# Reading the interface of a minibinder for a tRNA methyltransferase

The target is a putative tRNA (cytidine(34)-2'-O)-methyltransferase, possibly a single domain of the full protein.

Target sequence: MPLNVVLVEPEIPQNTGNIARTCVLTGSRLHLVKPLGFSIDEKDVRRAGLDYWPLLDLTVYENLQEFLEKHKGKKFYLATTRANKYYHEVKYEDEAFLIFGKETTGLPQWLIDEYYEDCIRIPMHEKILWRSLNLSNSVAIIVYEALKQLGFPNMR

The binder is a helical miniprotein of 85 residues.

Starting sequence: MTKKEREKKELEEMKKKLNAMWELFEKIAKPELKELKAYMKEHGASGEEQNFLYAEFLDAVSVFKNAIDEGWAIYYKLKKEYEAQ

Predicted starting complex, target first:
Amino acid sequence: MPLNVVLVEPEIPQNTGNIARTCVLTGSRLHLVKPLGFSIDEKDVRRAGLDYWPLLDLTVYENLQEFLEKHKGKKFYLATTRANKYYHEVKYEDEAFLIFGKETTGLPQWLIDEYYEDCIRIPMHEKILWRSLNLSNSVAIIVYEALKQLGFPNMR
Amino acid sequence: MTKKEREKKELEEMKKKLNAMWELFEKIAKPELKELKAYMKEHGASGEEQNFLYAEFLDAVSVFKNAIDEGWAIYYKLKKEYEAQ
């Protein structure tokens, strides 16, 4: 039932707070993989999350290896502009793990190599070469495509 | 050397070149990434005049990152075709 949103080493507190809000409003679980570029108690994280932070189903991992070991065998979808498959062209499974990298450099290359068949991208305007979507926007787009395919369970 | 052996060698050279380009990008971007991260923690998402200049610099270097990412996408497409033989 719940989707799993995974942020690997997120750097910008406002993005994580906005994503926490998305997770609460969609009934999704949030997974944070350290190191974080901020403290969860920081003003900017709390401000972005507002009243949603206490409602969040949150798990924090000490590192990427801990996350991968705990969730061995789960269905992963890795968001990266190095992918060739578009996010809307794949079939999303129930309780899927949607994995996003840090704002500046994305997911580590060894992880992309290991899981390349599970990597997806969001198409962007072909003439805009200097920017990618904000992390919180990318999360919302992929979460809602997955939810659409799953029929928006428990949502109105 | 067979055709398949030649193609494998070409893929390995492509990966080597992409890794070298990424290492260069990280050396160029690392100080700006640390400074941007620290600055955002102190000042939130809103910027001052100096924030604007850092944002313009990061935009300029992101073109380099995006070119590397596209190169990787091409590499993986070719690698998948090679492995399907």

The site on the target is mostly loops, around Glu11, Thr81 to Asn84, Glu103 to Gly106 and Leu129 to Ser132, plus a helix bearing Gln109, Asp113 and Tyr116. Nothing here is measured in a lab: every structure and every outcome is a computed prediction.

Each design is compared with the reference, the best design so far, beginning with the starting sequence. Its replacements arrive together, so explanations are inferences.

## What do D59I, K65L and W72D do?

The design ranks far lower, with no reliable placement on the target. In the binder's second helix, Asp59 loses the charge that pairs with target Arg131, Lys65 becomes hydrophobic beside target Thr105, and Trp72 gives up the ring resting on target Arg82 and Gln109. Any of these could matter.

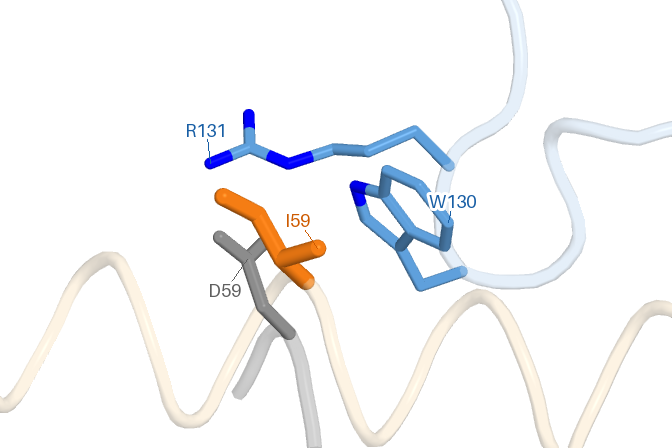
D59I overlaid on the reference pose near Trp130 and Arg131, with the old side chain gray, the new one orange and target residues blue. Throughout, dashed lines are the polar contacts of just the one model drawn; the text follows the consensus of the predictions, so the two can differ.

## How do L33A, I68D and Y76F fare?

They bring a large predicted loss, and the binding pose becomes uncertain. Phenylalanine lacks the hydroxyl that lets binder Tyr76 hydrogen-bond to target Gln109 and Asp113. The other replacements trim a first-helix contact with target Thr104 and put charge at a hydrophobic position.

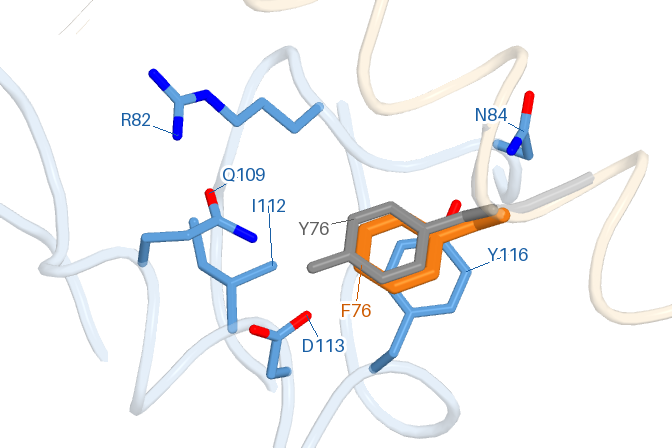
Y76F overlaid on the reference pose, with target Gln109, Ile112, Asp113 and Tyr116.

## What comes of G44K, V63M and A73H?

This design scores far below the reference, and its docking is unresolved. All three side chains grow: in the binder's loop, against target Trp130 and against target Arg82, respectively. Crowding is one possible cause.

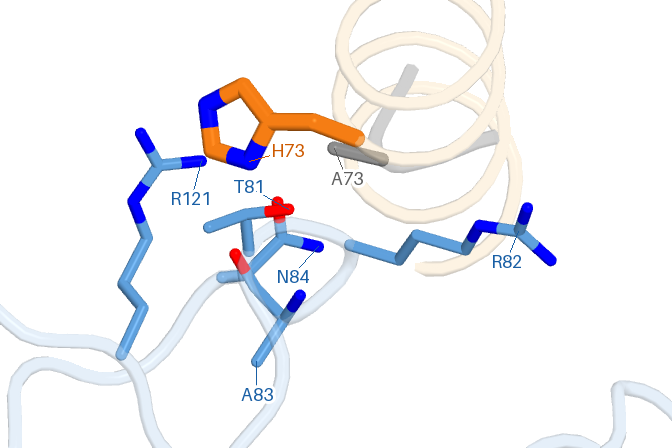
A73H beside target Arg82 and Asn84.

## What about G44A, V63H and K77E?

The set is predicted to be very damaging and yields no dependable pose. Binder positions 44 and 77 only graze the target, while histidine puts a polar ring where Val63 meets target Trp130. Losing the loop's flexible glycine could also affect the fold.

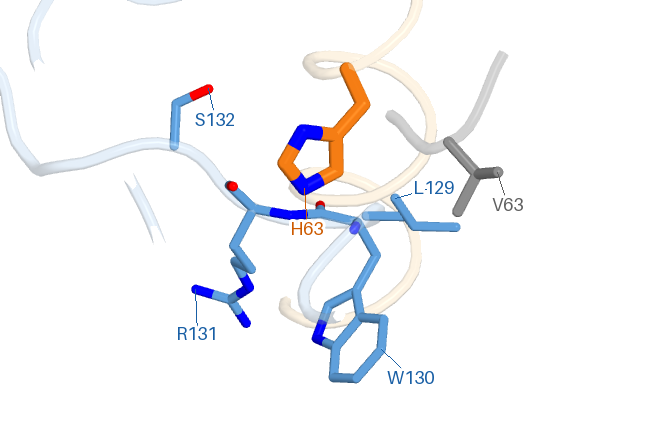
V63H overlaid on the reference pose near target Leu129 and Trp130.

## Where do D59N, N66S and A73S land?

They rank lower, again without a trustworthy pose. Asparagine keeps the shape of binder Asp59 but cannot form its salt bridge to target Arg131. The serines alter residues that touch target Leu129 and Arg82.

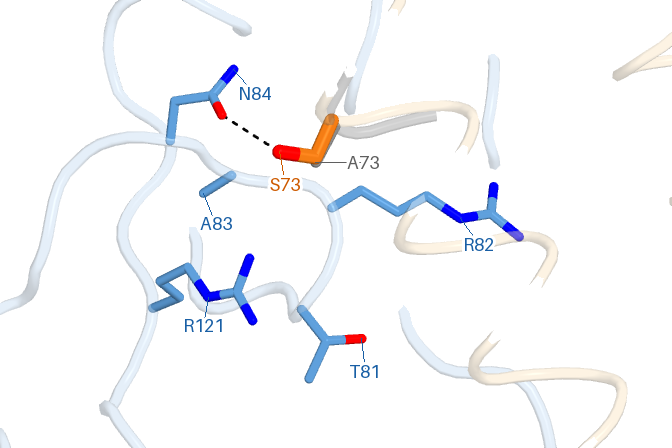
A73S with target Thr81 through Asn84.

## What is the effect of W22Q, K37R and A73V?

They are predicted to be tolerated, ranking about level, and the reference stays. On the first helix, binder Gln22 trades tryptophan's contact with target Thr105 for a hydrogen bond to Arg82, and binder Arg37 bonds to the backbone of target Glu11. Binder Val73 still leans on target Arg82, though the backbone bond to Asn84 drops out.

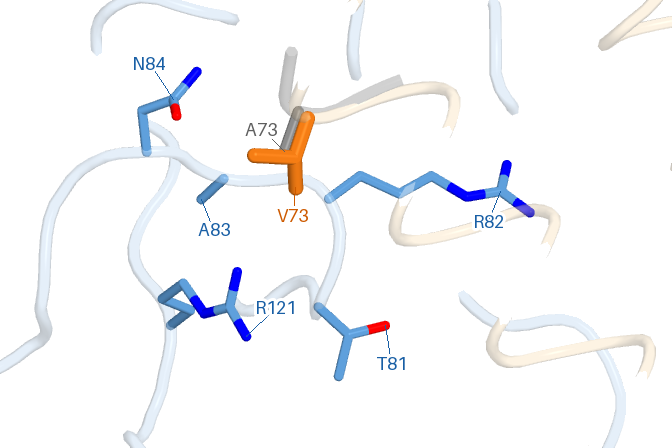
A73V next to target Arg82 and Asn84.

## How do A45L, N66S and W72Y compare?

The result is a large predicted gain, and this design becomes the reference. Binder Ser66 keeps the hydrogen bond to target Leu129's backbone, Tyr72 keeps a ring against target Arg82 and Gln109, and Leu45, in the loop, makes no lasting contact.

The smaller side chains at 66 and 72 may let the binder settle better: its Phe25 and Glu26 now reach target Thr105, and its Leu33 meets target Glu11. However, the Thr105 contacts also appear in the preceding design, so contacts explain the gain only partly.

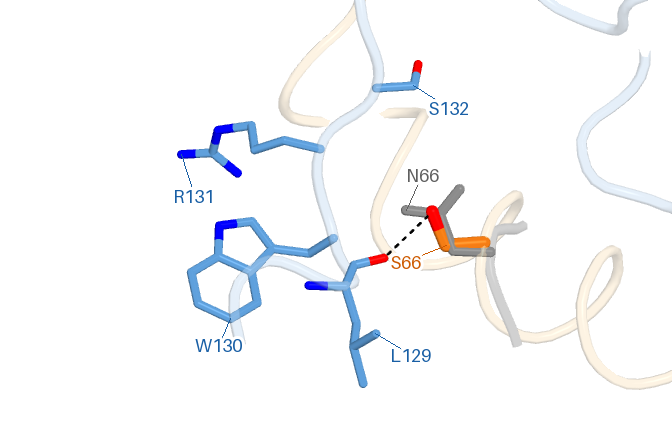
N66S beside target Leu129 and Trp130.

## What happens with E26K, D59N and I68L?

The design is a much poorer predicted binder. Its Asn59 only brushes target Trp130 and Arg131, with the salt bridge gone. Binder Lys26 hardly reaches target Thr105, Leu68 has no stable contact, and the first helix lets go of target Glu11. This is another loss involving Asp59, suggesting that its charge matters.

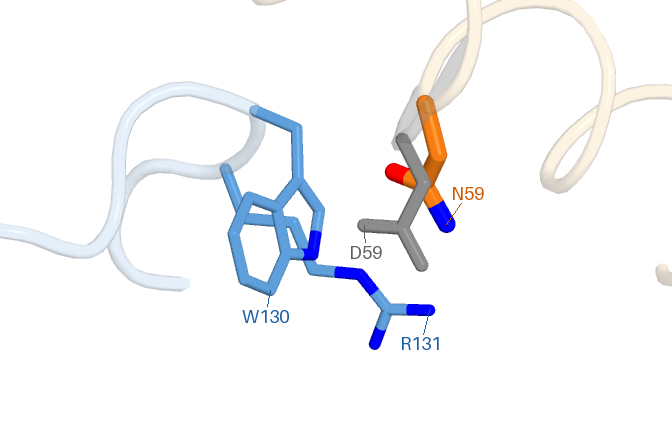
D59N facing target Trp130 and Arg131.

## What do K15Y, V63M and D69E change?

Together they score far below the reference, although each keeps contact. Binder Tyr15 swaps a salt bridge with target Asp113 for a hydrogen bond, Met63 touches target Leu129 as well as Trp130, and Glu69 still pairs with target Arg82. The longer side chains may shift the binder, whose first helix loses contacts with target Glu11 and Thr105.

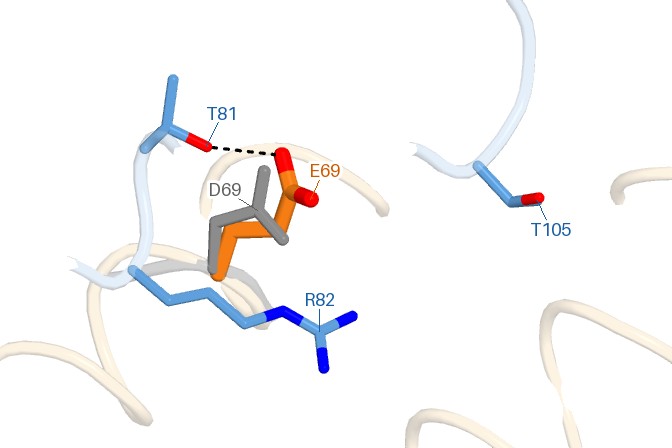
D69E with target Thr81, Arg82 and Thr105.

## How does a design with K37L, N51S and Y76W rank?

It ranks far lower. Binder Leu37 cannot make lysine's hydrogen bonds to the backbone of target Glu11 and Gly37. Binder Trp76 still lies against target Tyr116 but loses the bonds to Gln109 and Asp113, while Ser51 remains marginal. A new salt bridge from binder Lys80 to target Glu117 does not rescue the design.

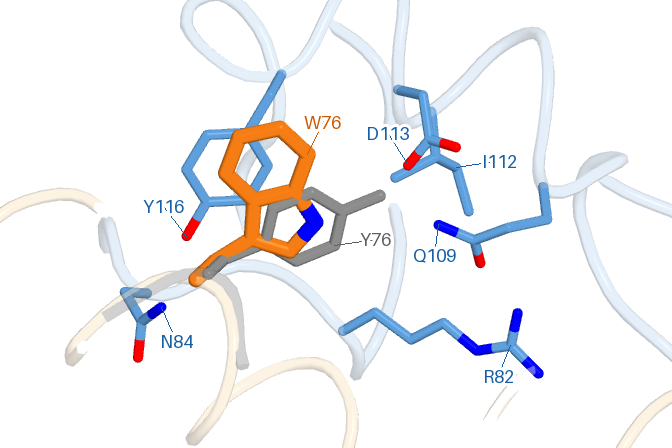
Y76W among target Gln109, Ile112, Asp113 and Tyr116.

## What follows from N19S, K37L and K65E?

A large predicted loss follows, with no clear pose. Binder position 19 is peripheral, but Leu37 again removes a hydrogen-bond donor, and Glu65 reverses the charge of a residue lying against target Thr104 and Thr105.

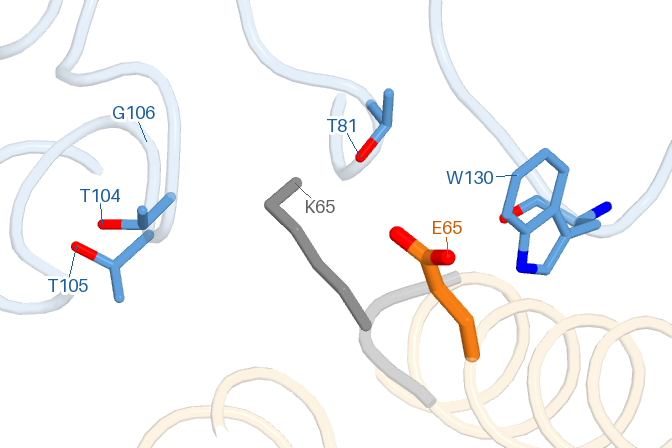
K65E near target Thr81, Thr104 and Thr105.

## How do N51Q, Y72D and A73W perform?

They are predicted to be highly damaging, leaving the binder's placement in doubt. Position 51 lengthens near target Gln14, position 72 loses its ring and position 73 gains a bulky one. An acid at 72 might seem a natural partner for target Arg82, but neither design carrying it docks convincingly.

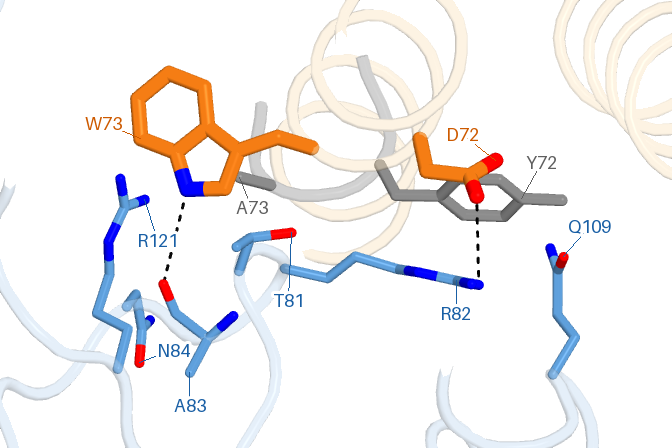
A73W and Y72D with target Arg82, Asn84 and Gln109.

## And K37N, Y54W and Y72Q?

This design scores far below the reference and has no settled pose. Binder Asn37 may be too short for lysine's backbone bonds, and Trp54 enlarges a ring that sits on target Ile12 and Pro13. Binder Gln72 removes the flat aromatic face from target Arg82.

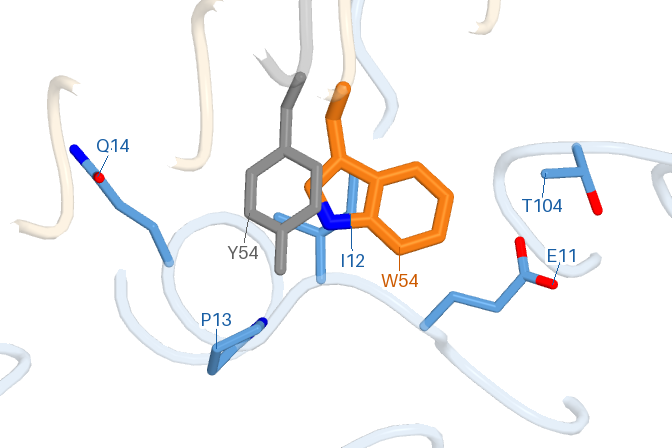
Y54W beside target Ile12 and Pro13.

## What do N51Q, A73T and K77R bring?

They are predicted to be advantageous, and the design becomes the reference. Along the second helix, binder Gln51 now rests on target Gln14, and Arg77 hydrogen-bonds to target Asn84. Both may benefit from longer reach. Binder Thr73 preserves alanine's contacts with target Arg82 and Asn84, while Lys65 trades contact with target Thr104 for a hydrogen bond to Thr81.

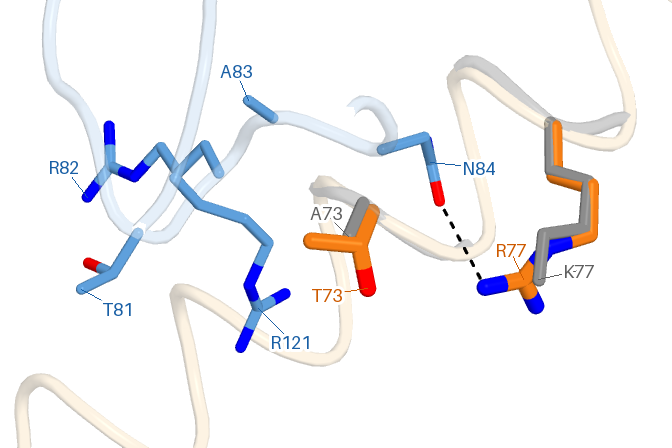
A73T and K77R with target Arg82 and Asn84.

## Where do E7Q, W22E and K37Y place the design?

It ranks lower, despite new polar contacts. Binder Glu22 forms a salt bridge with target Arg82 but gives up tryptophan's packing on Thr105. Binder Tyr37 reaches target Phe38 and Glu42 instead of the Glu11 and Gly37 backbone, and position 7 stays out of contact. The new interactions seem not to repay the old.

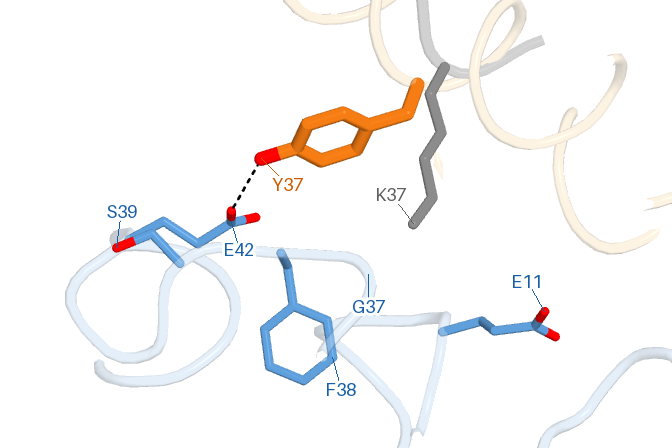
K37Y with target Glu11, Gly37, Phe38 and Glu42.

## What results from W22F, S66M and Y76M?

The design is a far poorer predicted binder, with no credible pose. Methionine side chains cannot supply the hydrogen bonds that binder Ser66 makes to target Leu129 and binder Tyr76 makes to target Gln109 and Asp113. Binder Phe22 also offers less surface than tryptophan.

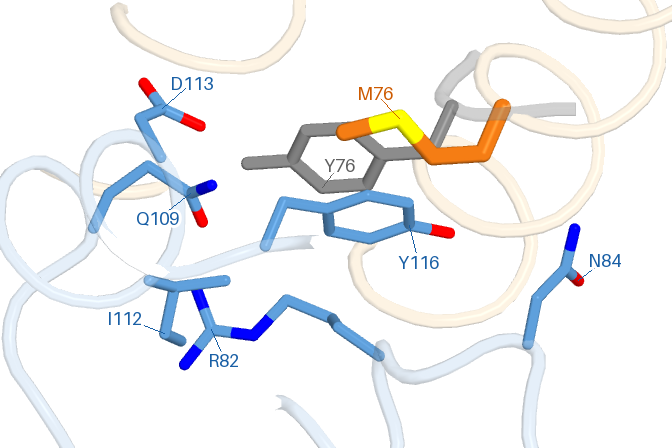
Y76M near target Gln109, Asp113 and Tyr116.

## How do K37R, V63F and T73Y turn out?

They give a large predicted loss. Binder Phe63 presses on target Trp130, and Tyr73 moves from target Arg82 to Ala83 and Asn84. Meanwhile binder Arg37 loses steady contact, and interactions with target Glu11, Ile12 and Gln14 disappear. Since K37R appears earlier in a tolerated design, the new rings may be levering the binder away.

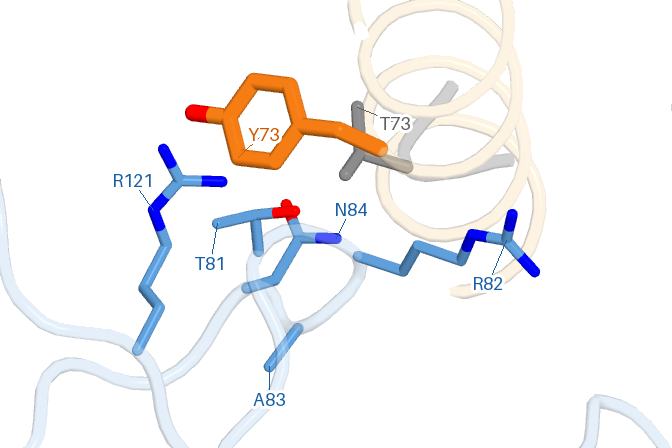
T73Y beside target Arg82, Ala83 and Asn84.

## What does this target want?

The best design carries A45L, N51Q, N66S, W72Y, A73T and K77R. It ranks far above the start, with a confidently predicted interface.

Final sequence: MTKKEREKKELEEMKKKLNAMWELFEKIAKPELKELKAYMKEHGLSGEEQQFLYAEFLDAVSVFKSAIDEGYTIYYRLKKEYEAQ

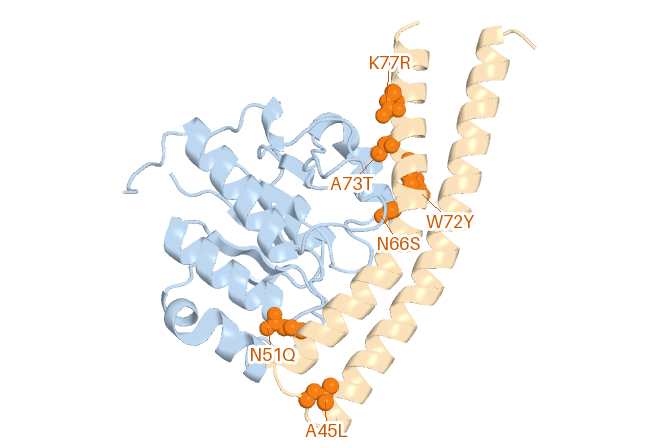
The final complex, with the target pale blue, the binder pale orange and side chains that differ from the start as orange spheres.

No replacement is tested alone, so these preferences are patterns across designs. The predictions favor binder acids facing target arginines: Asp59 at Arg131 and Asp69 at Arg82. They favor an aromatic ring at binder position 72 over target Arg82 and Gln109, and tyrosine at 76, which both packs and hydrogen-bonds against the target's helix.

They also favor hydrogen-bond donors: binder Lys37 for the target's Glu11 and Gly37 backbone, Lys65 for Thr81, Ser66 for Leu129's backbone and Arg77 for Asn84. Binder Trp22, Phe25 and Glu26 cover target Thr105, and Gln51 reaches target Gln14.

The modelled interface prefers compact residues at binder positions 63 and 73, such as valine and threonine respectively. The changes to avoid, by these predictions, are bulk at those positions, neutralizing Asp59, removing the ring at 72 and stripping the hydroxyl from Tyr76.